# Mutating a minibinder against a Pseudomonas CesT family protein

The target is a Tir chaperone protein (CesT) family protein from Pseudomonas.

Target sequence: MSIDYQFYLAPLSYTSVMASIDFRTLEDREHVIQGEIGNSGLMAYLVKNPAPDEFSMEELQFSPTCQLILSPDLGNYEQSMSALIATINQLVPVAKASALYMNNELLLLDKLDNQTTLYTSDKDWWEEHIENIRFPHSQR

Starting binder: MRRRRRRRRREDEAAGELLVELLELRFAIRANRRGGNSEELERELREKYYEVLERYREAQREARRRHRRQ

All structures and outcomes here are a model's predictions, not experimental measurements.

## 1. What do R26F, R46Q and Y49W do?

Prediction: The design ranks far worse, so the starting binder remains the parent. The mutations remove salt bridges to target D53 and E54 and enlarge a side chain lying against target F55. The model cannot place the variant reliably, leaving the cause open.

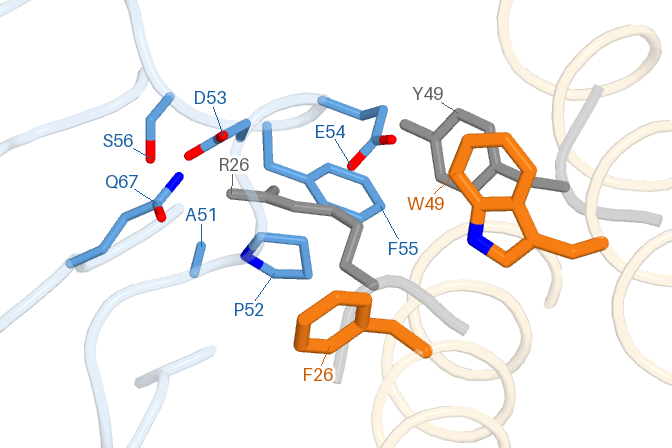
R26F and Y49W near target D53, E54 and F55, with old side chains gray, new ones orange and target residues blue. Each close-up shows one of several predicted models, with close polar atoms joined by dashes; the description keeps to bonds found in a majority of the models.

## 2. How about V20I, L23I and R26L?

Prediction: This variant is superior by the score and becomes the parent. On the first helix, I20 adds target V32 to its contacts, while I23 keeps target V32, V47 and I69. Isoleucine plausibly suits this hydrophobic strand surface. L26 trades the salt bridge to target D53 for contact with A51, so that bridge appears dispensable.

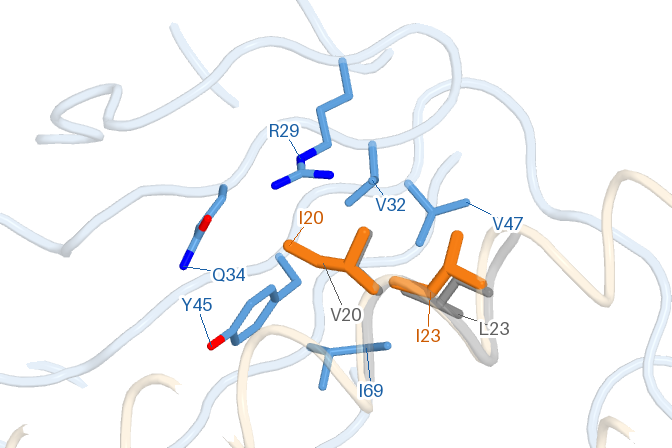
V20I and L23I beside target V32, Y45, V47 and I69.

## 3. What follows from D12R, E24D and A63I?

Prediction: The effect is positive, and all three mutations carry forward. Binder D12 sat near another negative charge, target D73. Arginine forms a salt bridge there, hydrogen-bonds to the target's G41 backbone and rests against M43. This charge reversal is the likeliest explanation, since positions 24 and 63 only graze the target before and after.

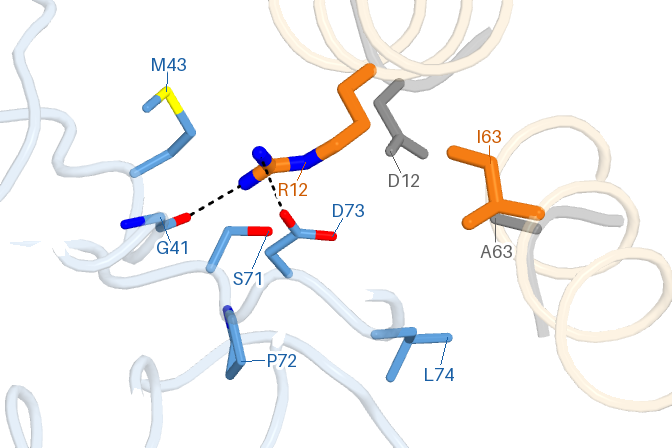
D12R and A63I with target G41, M43, D73 and L74.

## 4. What happens with R12N, I23F and F27L?

Prediction: They rank far worse and are dropped. No reliable binding mode emerges. Asparagine lacks the charge to pair with target D73, and phenylalanine may crowd target V32 and V47, but neither effect is isolated.

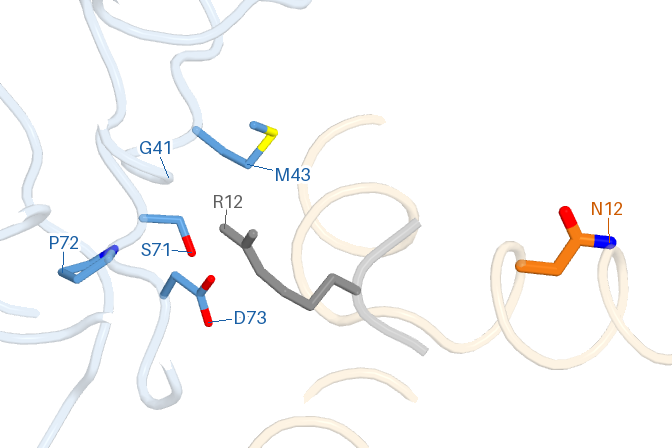
R12N overlaid on the parent's pose, near target G41, M43 and D73.

## 5. Where do R12K, R30E and Y56E lead?

Prediction: The result is inferior by the score, so the parent stays. K12 retains the bonds to target G41 and D73 but loses M43, and position 30 still touches target P52. On the second helix, E56 replaces a hydrogen bond to target D4 with a nearby like charge, a probable source of repulsion.

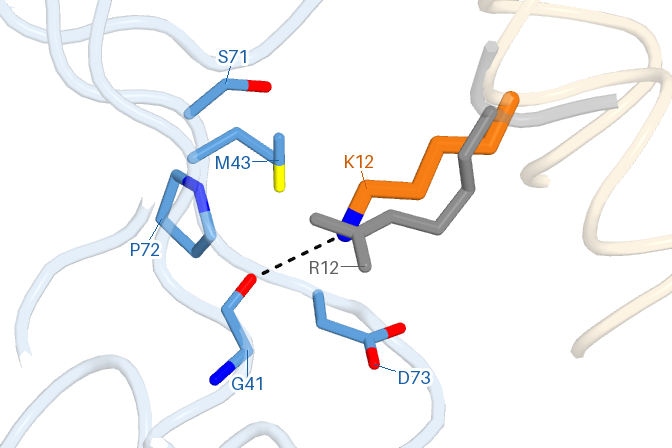
R12K beside target G41, M43 and D73.

## 6. What about R12P and E17L?

Prediction: The pair is harmful and is not kept. Proline gives up R12's hold on the target and can also disturb a helix. L17 escapes the like charge of target E27 but sacrifices a salt bridge to target R29.

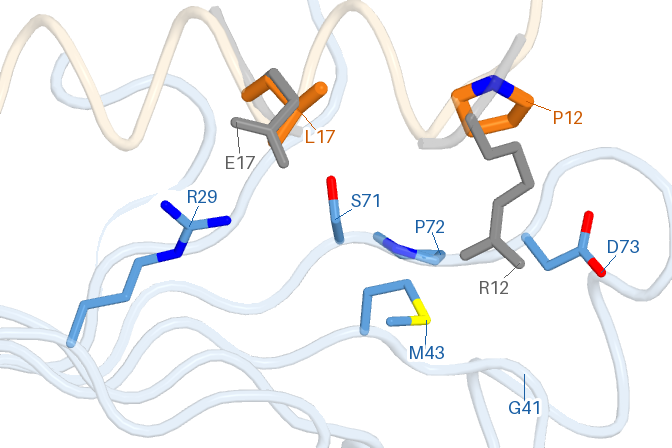
R12P and E17L with target R29, G41 and D73.

## 7. How do L26I, F27Y and Y56Q fare?

Prediction: They rank far worse, leaving the parent unchanged. Binder L26 and F27 lay against the target loop around P52, and Y56 bonded to target D4. Without a dependable model of the variant, contacts cannot explain the drop.

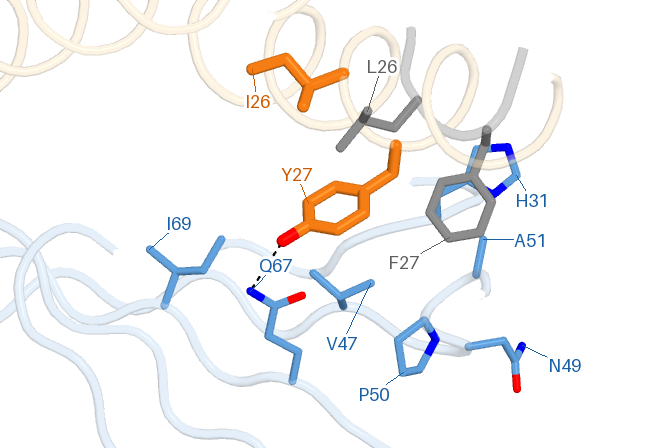
F27Y and L26I near target H31, V47, N49 and A51.

## 8. What comes of G16R and L26S?

Prediction: The effect is strongly negative, and both are discarded. R16 reaches target Q34 and Y45, but the small, polar S26 loses target P52. Binder F27 also leaves P52, and R12 loses its bond to target G41. The new bulk may shift the helix at the expense of existing contacts.

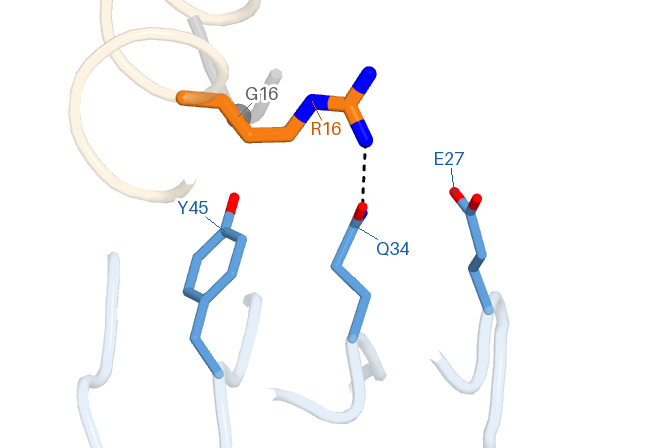
G16R near target E27, Q34 and Y45.

## 9. What do R8Y, F27A and Q60K bring?

Prediction: This combination ranks better and is the new parent. Position 8, previously unengaged, now lies against target L74 and hydrogen-bonds to its backbone and to D73. K60 turns a glancing contact into a salt bridge with target D4 and a hydrogen bond to S71. A27 retains only target H31, so the gains elsewhere may offset the loss of the ring.

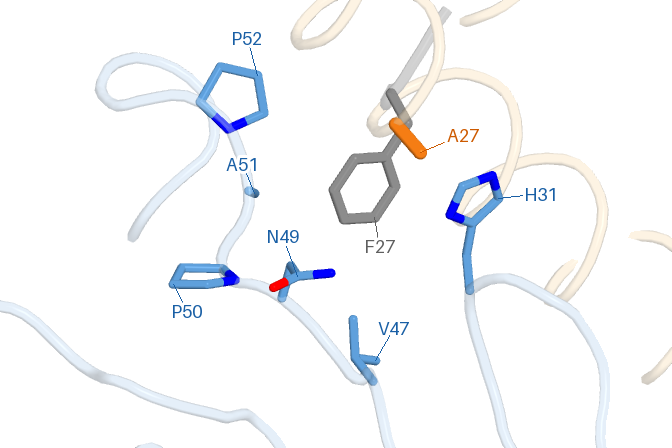
F27A beside target H31, V47, N49 and P52.

## 10. What is the effect of R9I and R64D?

Prediction: They are helpful and carry forward. Position 9 has no lasting target contact either way. D64 loses target S2 but adds a hydrogen bond to the M1 backbone. Binder Y8 loses its bond to target D73 and binder H67 leaves L74, so contacts only partly explain the gain.

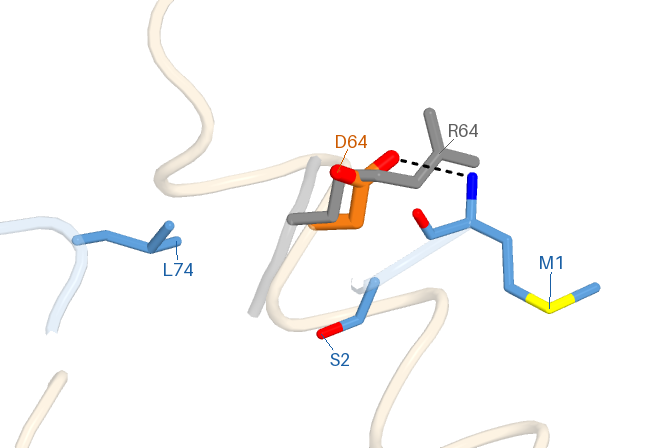
R64D with target M1, S2 and L74.

## 11. How does the binder take R5Y, I23W and D64L?

Prediction: The variant is far inferior by the score and is set aside. Its placement is uncertain. The mutations remove the side chains bonding to target D73 and M1 from positions 5 and 64. Tryptophan, like phenylalanine in step 4, may be too large against target V32 and V47.

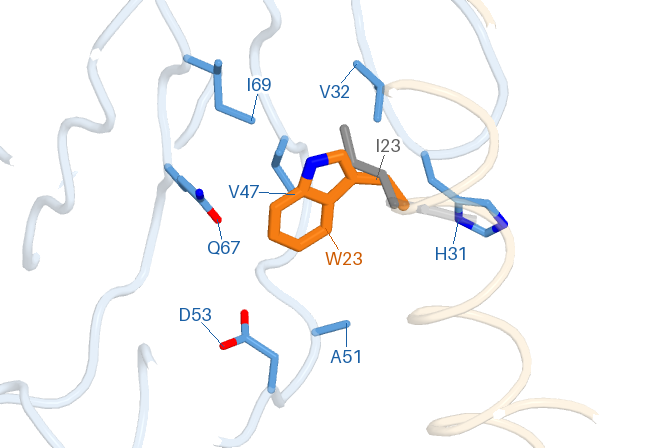
I23W near target H31, V32, V47 and I69.

## 12. What results from I20D, L26V and R69W?

Prediction: The design ranks far worse, and the parent stands. The model finds no convincing pose. Binder L26 and R69 only brushed the target, so suspicion falls on D20, which puts a charge where isoleucine covered target V32 and Y45.

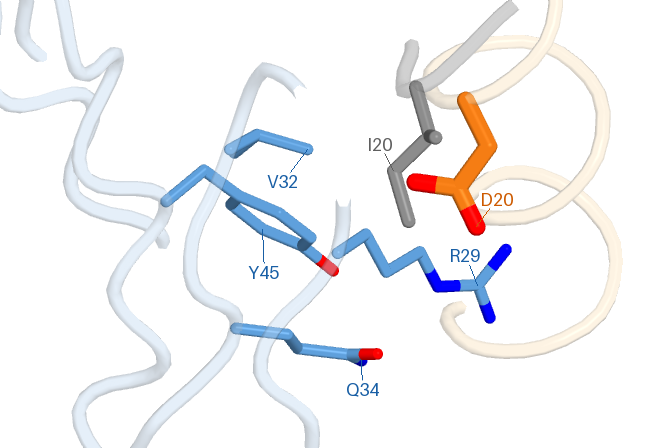
I20D overlaid on the parent's pose, near target R29, V32 and Y45.

## 13. What about E13A and Y50A?

Prediction: They are harmless, ranking about level with the parent, which is retained. Neither position holds a stable target contact before or after, consistent with the small effect.

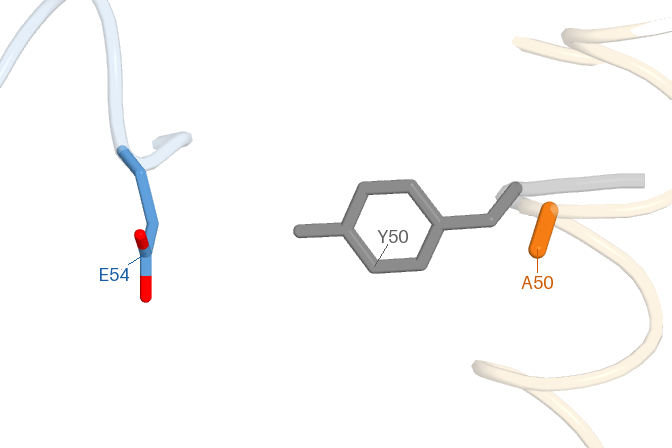
Y50A near target E54.

## 14. What happens with K60R, I63W and R68K?

Prediction: The effect is strongly negative, so none is kept. R60 preserves lysine's contacts, and K68 remains peripheral. W63 settles against target L74, while binder Y8 leaves that residue and binder R5 loses its salt bridge to target D73. Tryptophan may displace useful contacts, though the size of the drop is hard to explain.

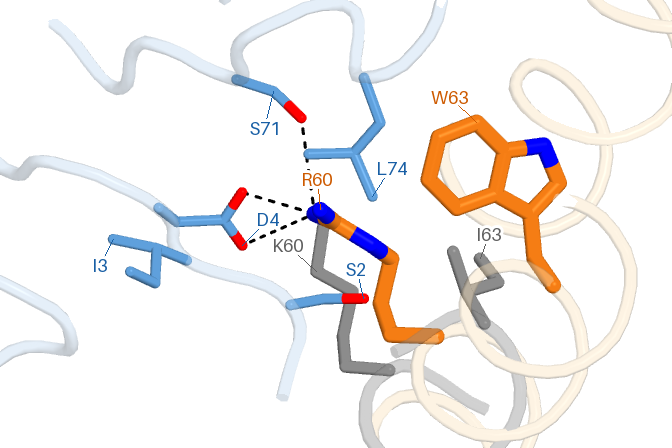
K60R and I63W with target S2, D4, S71 and L74.

## 15. Where do R10A, Y56H and R66A lead?

Prediction: They rank better, giving a new parent. Positions 10 and 66 stay clear of the target, and H56 gives up the hydrogen bond to target D4. Elsewhere, binder K60 and I63 gain contacts with target S2, and binder Y8 regains D73, although other contacts disappear. Any benefit seems indirect.

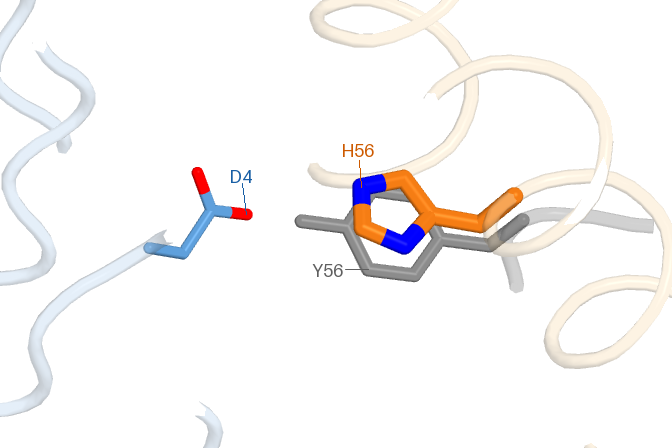
Y56H beside target D4.

## 16. How do R12T, I20W and K60H fare?

Prediction: The set is very harmful and is dropped. No trustworthy complex is predicted. Both long cations, paired with target D73 and D4, are lost, while a bulky ring replaces the isoleucine against target V32 and Y45. Any of these could contribute.

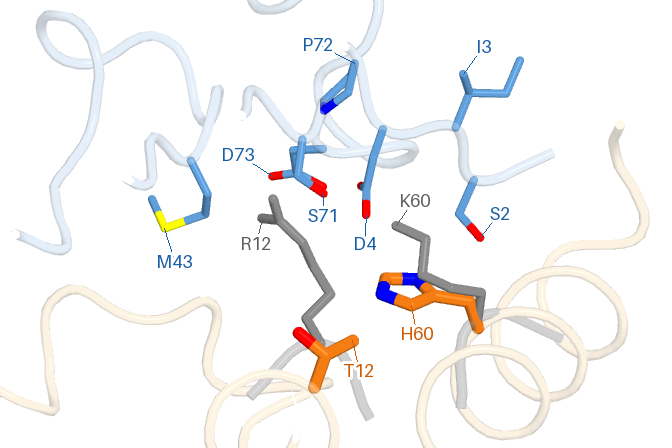
K60H and R12T overlaid on the parent's pose, near target D4, S71 and D73.

## 17. What do R30Q, A31D and D64M do?

Prediction: The effect is roughly neutral, and the parent stays. Q30 loses backbone hydrogen bonds to target N49 and P50 but touches A51 and P52. M64 replaces hydrogen bonds to target S2 with packing, and binder D31 remains unengaged. Packing may compensate for the lost bonds.

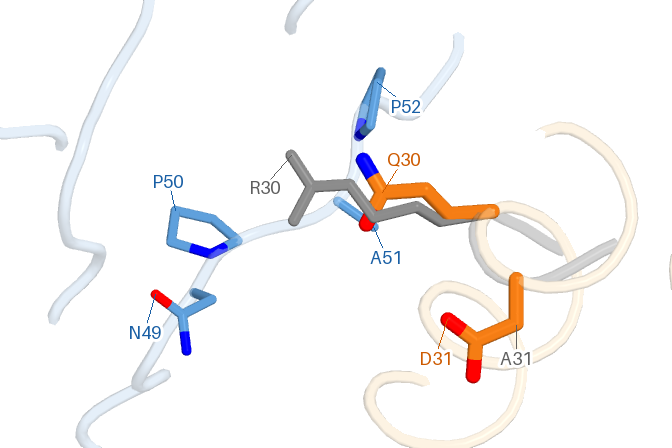
R30Q and A31D near target N49, P50, A51 and P52.

## What this target wants

The best design combines steps 2, 3, 9, 10 and 15. It ranks far better than the start, with a confidently predicted interface.

Best design: MRRRRRRYIAEREAAGELLIELIDLLAAIRANRRGGNSEELERELREKYYEVLERHREAKREIDRAHRRQ

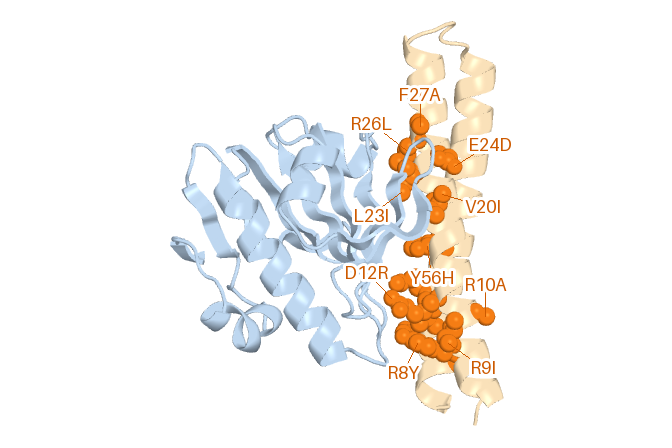
The final complex, with the target pale blue, the binder pale orange and side chains that differ from the start as orange spheres.

The predictions favor medium-sized aliphatic side chains at binder positions 19, 20 and 23, covering target V32, Y45, V47 and I69. Around this core they favor long cations: R12 for target D73 and K60 for target D4. Binder Y8 supplies both a ring and a hydroxyl to the target's D73–G75 loop.

The edges look more flexible. The best design has leucine at 26 and just alanine at 27, while R30 and D64 can apparently be exchanged together for glutamine and methionine.

The predictions argue against large aromatics at binder positions 20, 23 and 63, bulk at 16, an acid at 20 or 56, and losing the positive charge at 12 or 60. Because every step combines mutations, these preferences remain inferences.